A glutamate sits in a loop of the target, with another glutamate beside it and a pair of leucines just beyond, so that charge and grease share one small patch. The target is a DUF3846 domain-containing protein from Staphylococcaceae, possibly just one domain of it, and the binder is a helical minibinder of 94 residues.

Target: MSKFLIYDNEKLSLRSVTMKADKEFLKYAYKKLNCDLVEFTSLTPTIDIVADEEGLLKSPIDMNYIYDNETERIIYLTGKLLIVGFENGDVTGLTDEQIEYIKSNVKIDTLPISIFKSLI

Starting design: SLFEIAREAFEILLSDPKLREAYEEMRERAKGRRRRRGSLLLEFGLYAVRNASPELRPYALAFYAAVVVYRYGRPSSRAKRVLLEVRRRFFRRQ

A model of the two together, with the target as the first chain:
Amino acid sequence: MSKFLIYDNEKLSLRSVTMKADKEFLKYAYKKLNCDLVEFTSLTPTIDIVADEEGLLKSPIDMNYIYDNETERIIYLTGKLLIVGFENGDVTGLTDEQIEYIKSNVKIDTLPISIFKSLI
Amino acid sequence: SLFEIAREAFEILLSDPKLREAYEEMRERAKGRRRRRGSLLLEFGLYAVRNASPELRPYALAFYAAVVVYRYGRPSSRAKRVLLEVRRRFFRRQ
């Protein structure tokens, strides 16, 4: 069992999800994110954010911004997000320490695209 | 909108069979990789800038610029004020 977090940009919620040990991550991610291609964005050296790689092309009405308070980095991604661990070149379940890091340091918010258009 | 510019430019670029074939090849190569880091849209954008016909090159530049700005752009001073207001409204202080 691998534990991840999923952010639902419609419900504005971050919740825990699990993947059975015998499941392939990409198939799991495609189902959870409702897509057939995903991208990985590094949040920290050991935590990645997974999103629909072609989400920008699917006429989104909102955009997520992900702010890491420790590094002051901002990441922009569309749609639902999976947050996963990363170790030894592979996706891993999140540890309790990684989950605590996310809860303490990472803020995710979703805003209408019109607000983000003014940022450019 | 920059979002609409990216999507419309993308559709125009894919009307060229050579660019469409290149995108589909890149897409297939990206498919199935579970540890991939990088961006298909940035890769295709750069390819299109380098390889589009003169008639299509402005669309390749627009697409690439839009993807870069959305992924790696820095907010303006106005954008920082908007983000600070959002942070105040939606982030709880500890």

All structures here are modelled, and every outcome comes from comparing predicted interfaces, with nothing measured.

## Trial 1: A serine in helix 2

Q: What does A30→S do?

A: It leaves predicted binding about the same. Alanine and serine both rest against target L37, and the added hydroxyl finds no partner on the target.

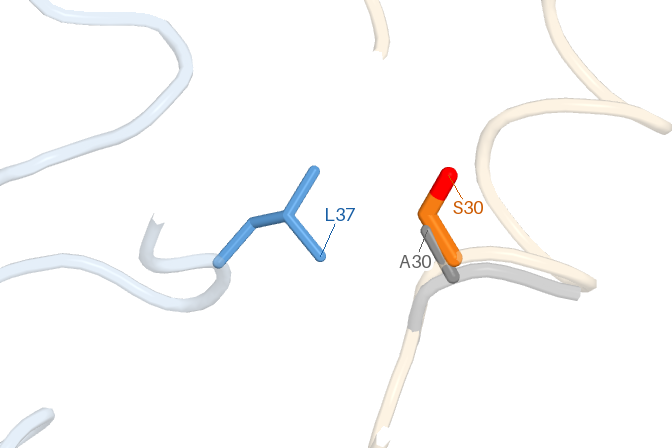
A30→S beside target L37, with the old side chain in gray, the new one in orange and target residues in blue. The close-ups each come from a single predicted structure, whose polar contacts are dashed; the description keeps to bonds found in a majority of the models.

## Trial 2: A ring in helix 3

Q: How does L40→F fare?

A: The result is a poorer predicted binder. The leucine lies against target E53 and hydrogen-bonds to it through the backbone. With phenylalanine the binder cannot be placed reliably, perhaps because a rigid ring fits badly here.

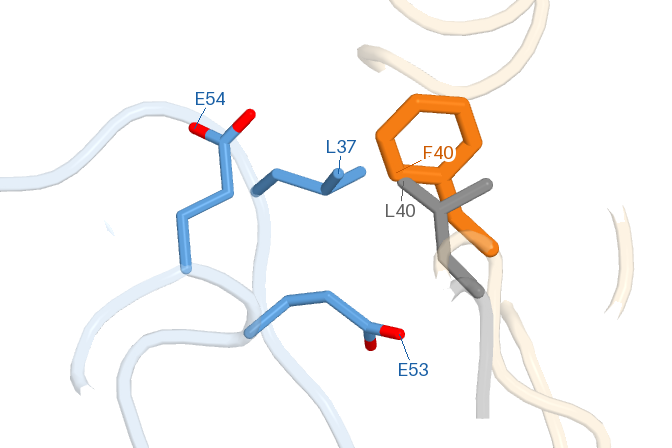
L40→F with target L37, E53 and E54.

## Trial 3: The loop and helix 3

Q: What about R37→N/L40→M?

A: This is a better predicted binder and becomes the running best. In the loop after helix 2, binder R37 has no lasting target contact, whereas asparagine hydrogen-bonds to target S42 and pairs backbones with target F40. The backbone of binder R35 also bonds to that phenylalanine.

The flexible methionine keeps the leucine's hold on target E53 and reaches target L37 and E54 too. Either mutation could account for the gain.

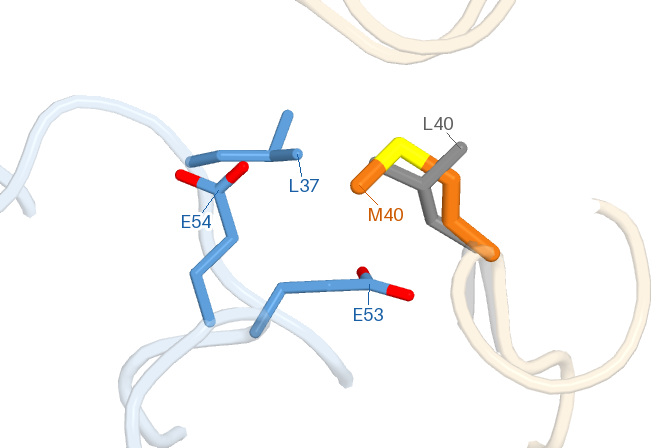
L40→M with target L37, E53 and E54.

## Trial 4: A glutamine in helix 2

Q: Does A30→Q change anything?

A: The design is about as good a predicted binder as the running best. Glutamine stays against target L37 and adds a hydrogen bond to target E53. Binder R35 loses its backbone bond to target F40, however, and binder L84 leaves target I120, which may cancel the benefit.

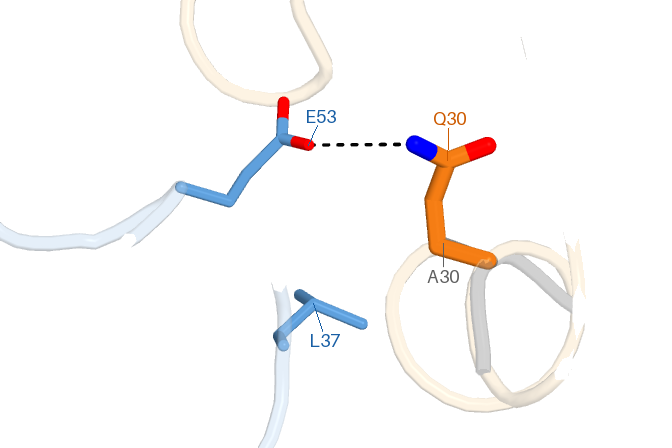
A30→Q with target L37 and E53.

## Trial 5: Positions 4, 36 and 40

Q: What comes of E4→D/R36→K/M40→Y?

A: A far poorer predicted binder, with no dependable placement. Binder E4, in helix 1, has no steady target contact. Binder R36, by contrast, forms a salt bridge with target D48, leans on F86 and bonds to the backbone of T44 and P45, a spread that lysine may struggle to match. Tyrosine also puts a ring back at position 40, so the cause is unresolved.

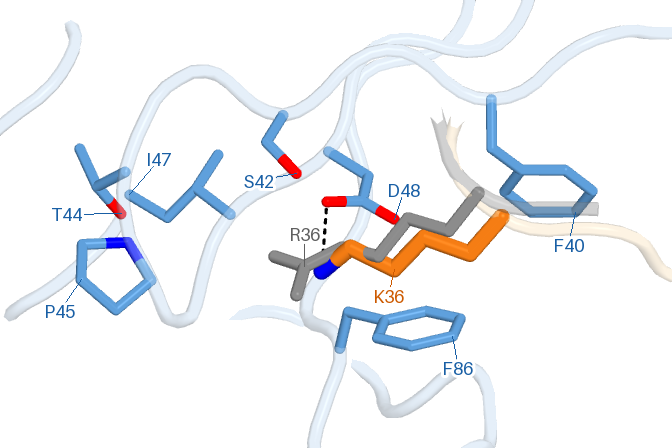
R36→K among target residues including T44, P45, D48 and F86.

## Trial 6: The glycine in helix 2

Q: What is the effect of G32→L?

A: Predicted binding is essentially unchanged. The glycine only grazes target L26 and Y30, and leucine settles against neither, so the added hydrophobic surface seems to go unused.

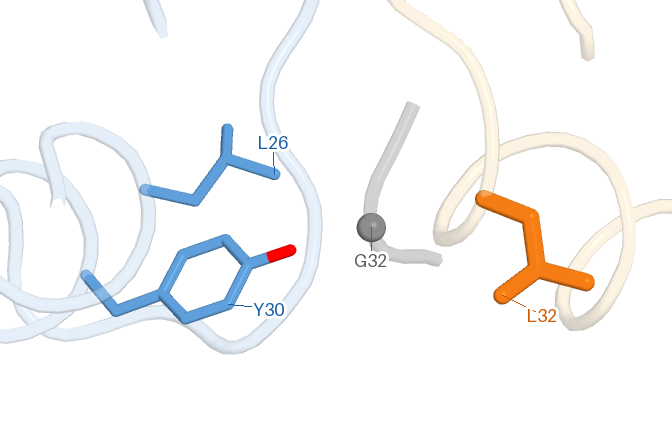
G32→L near target L26 and Y30.

## Trial 7: Arginines to glutamines

Q: How does R35→Q/R71→Q compare with the running best?

A: It is a poorer predicted binder. Binder R35, in the loop, forms a salt bridge with target E53, and R71, in helix 4, forms one with target E39. Neutral glutamines give up both, and the backbone bond from position 35 to target F40 goes too. This acidic surface probably favors positive partners, though the mutations cannot be weighed separately.

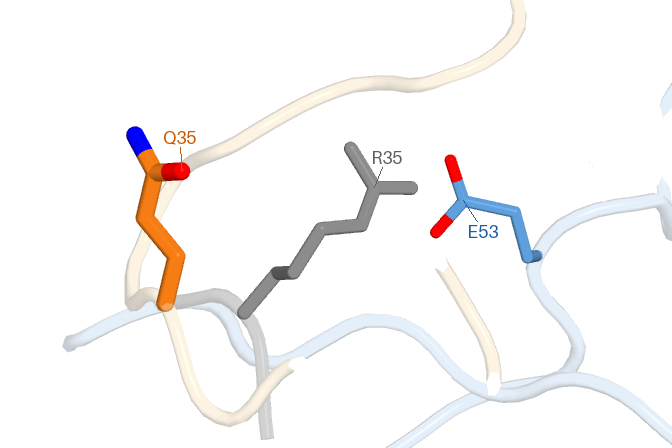
R35→Q near target E53.

## Trial 8: Charges in helix 1 and the loop

Q: And R7→E/R35→D/R36→K?

A: These make a far poorer predicted binder whose position on the target is uncertain. Binder R7 only brushes target L57 and S59. Aspartate replaces the arginine paired with target E53, plausibly turning attraction into repulsion, while lysine again displaces the arginine at target D48. Both trials containing R36→K fare badly, but neither isolates it.

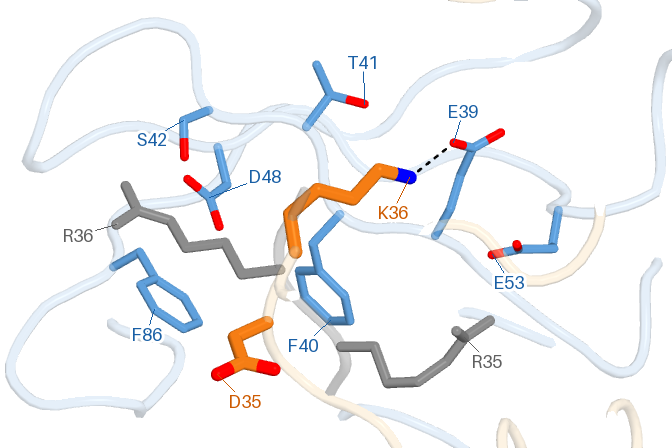
R36→K and R35→D with target residues including F40, D48, E53 and F86.

## Trial 9: Helices 2, 4 and 5

Q: Where does R27→W/Y70→L/L84→Y lead?

A: To a poorer predicted binder. Binder R27 forms salt bridges with target D36 and E54. Tryptophan touches target D36 and L37 and hydrogen-bonds to E54, but it has no charge to offer. Leucine at 70 keeps target L56 and M63 while losing T78, and tyrosine at 84 lets go of target I120. The missing charge is a plausible cause among several.

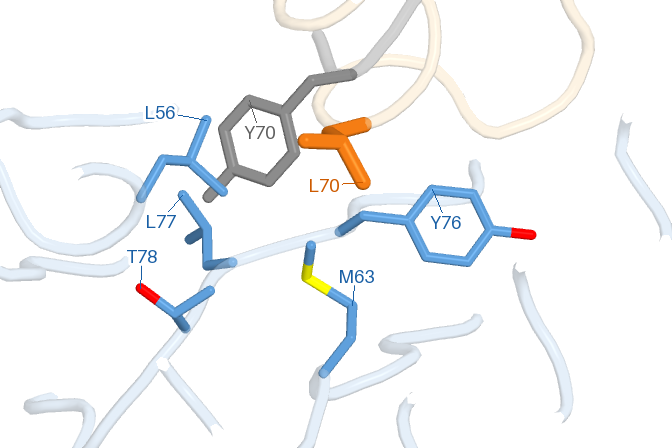
Y70→L with target residues including L56, M63 and T78.

## Trial 10: Positions 1, 41 and 80

Q: What happens with S1→D/L41→F/K80→R?

A: The design is a poorer predicted binder and has no reliable docked position. Binder S1, at the chain's start, hardly meets target K117, and K80, in helix 5, rests on target I120. Binder L41, in helix 3, nestles against target L56 and L57. A ring might crowd that leucine cluster, though it is not tried alone.

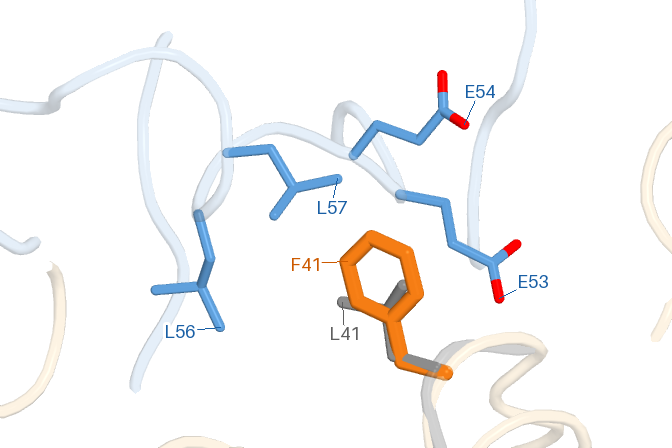
L41→F with target E53, E54, L56 and L57.

## Trial 11: An asparagine in helix 2

Q: What does R27→N do by itself?

A: It gives a poorer predicted binder that cannot be placed with confidence. Asparagine is short and neutral, so it cannot reproduce the arginine's salt bridges to target D36 and E54. Together with the tryptophan result, this suggests that the position needs positive charge with a long reach.

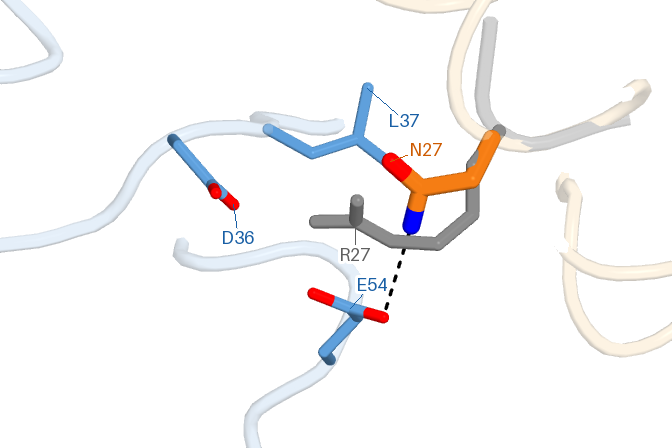
R27→N with target D36, L37 and E54.

## Trial 12: Positions 23 and 35

Q: How does Y23→F/R35→P turn out?

A: It is a poorer predicted binder, again without a trustworthy placement. In helix 2, phenylalanine lacks the hydroxyl that lets binder Y23 hydrogen-bond to target E54. Proline removes the charge facing target E53, and having no backbone NH, it may also disturb the pairing with target F40. Either mutation could be responsible.

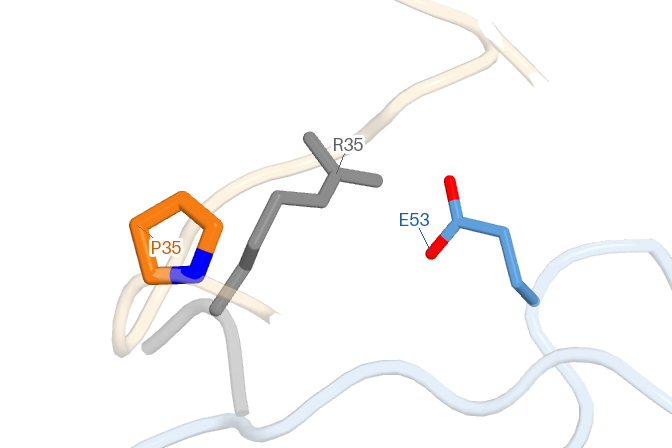
R35→P near target E53.

## Trial 13: Position 34 in the loop

Q: What about R34→P?

A: This mutation alone makes a far better predicted binder, the new running best. The arginine touches target F40 and forms a salt bridge with D90. Proline gives up that bridge and tucks against target L26, V38 and F40. Its compact ring likely suits this hydrophobic patch and may also stiffen the loop.

Nearby, binder K31 gains contact with target L37. Binder R36 shifts away from target T44 and P45, toward F40 and S42.

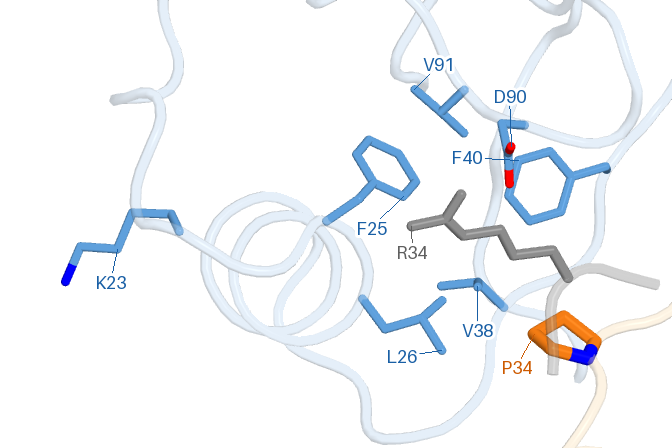
R34→P among target residues including L26, V38, F40 and D90.

## Trial 14: Helices 1 and 2

Q: What follows from L2→I/A6→M/K31→R?

A: A better predicted binder, which takes over as the running best. In helix 1, methionine reaches target L56 where alanine makes no steady contact, while isoleucine has a looser hold on target I120 than leucine does. In helix 2, arginine keeps the lysine's contact with target L37 and adds a hydrogen bond to the backbone of target D36. The longer side chains at 6 and 31 are the likelier contributors, but neither is isolated.

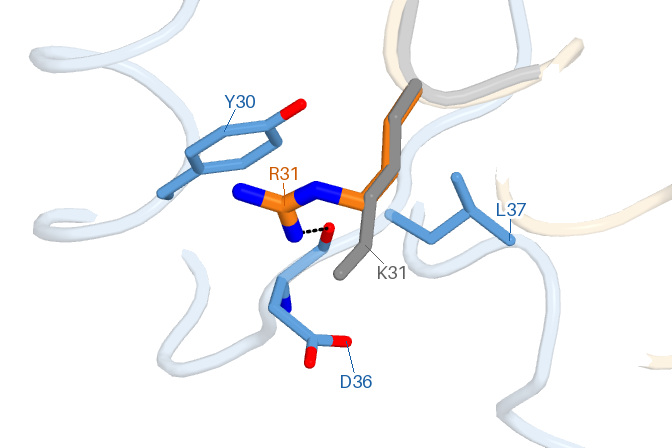
K31→R with target Y30, D36 and L37.

## Trial 15: A threonine in helix 4

Q: Does Y72→T matter?

A: The design is neither a better nor a poorer predicted binder. Tyrosine and threonine both merely skim target Y76, so the ring appears to add little to the interface.

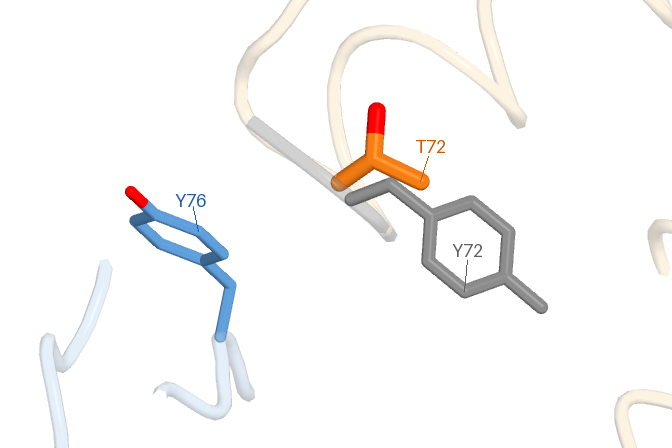
Y72→T near target Y76.

## Trial 16: Helices 4 and 5

Q: What is the outcome of Y70→A/K80→R?

A: Predicted binding stays about level, and the running best stands. Binder Y70 lies against target L56, M63, I113 and F116, of which alanine keeps only L56. Meanwhile arginine at 80 reaches target I120, which the lysine no longer holds, and binder F3 moves onto target L56 and M63. That rearrangement may make up for the missing ring.

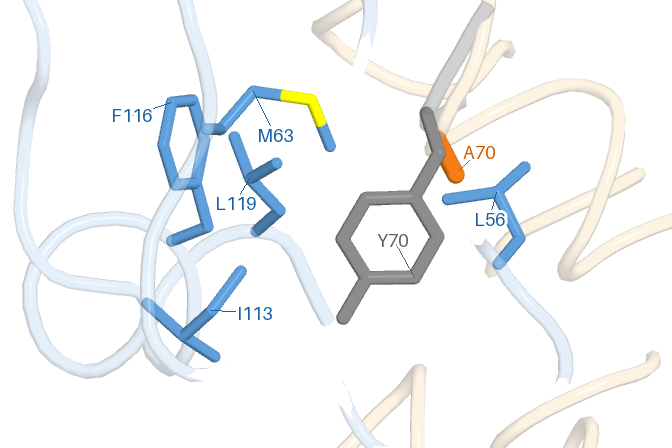
Y70→A with target L56, M63, I113, F116 and L119.

## What this target wants

The overall best comes from trial 14. It carries L2→I/A6→M/K31→R/R34→P/R37→N/L40→M and is a far better predicted binder than the start.

Final design: SIFEIMREAFEILLSDPKLREAYEEMRERARGRPRRNGSMLLEFGLYAVRNASPELRPYALAFYAAVVVYRYGRPSSRAKRVLLEVRRRFFRRQ

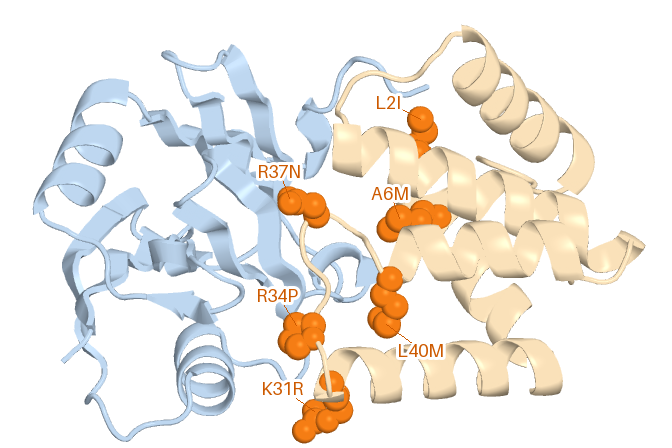
The whole final complex, with the target in pale blue, the binder in pale orange and side chains that differ from the start as orange spheres.

The predictions favor a binder loop fitted closely along the target strand around F40. Proline at binder position 34, against target L26, V38 and F40, is the clearest single gain. Beside it, binder R35 and N37 pair backbones with target F40, and the asparagine also bonds to target S42.

The target's acids appear to want arginines: binder R27 for D36 and E54 and, on evidence from combined mutations, binder R36 for D48 and binder R71 for E39. The best design also keeps a hydrogen bond from binder Y23 to target E54 and adds one from binder R31 to the backbone of target D36.

Around target L37, L56 and L57, the favored design uses methionine at binder positions 6 and 40 and leucine at 41. Binder positions 30, 32 and 72 tolerate the changes tried, and Y70 can shrink, at least alongside K80→R.

The predictions argue against an aromatic ring at binder position 40 and a neutral residue at 27. Less certainly, they disfavor a ring at 41, lysine at 36 and replacing the arginine at 35.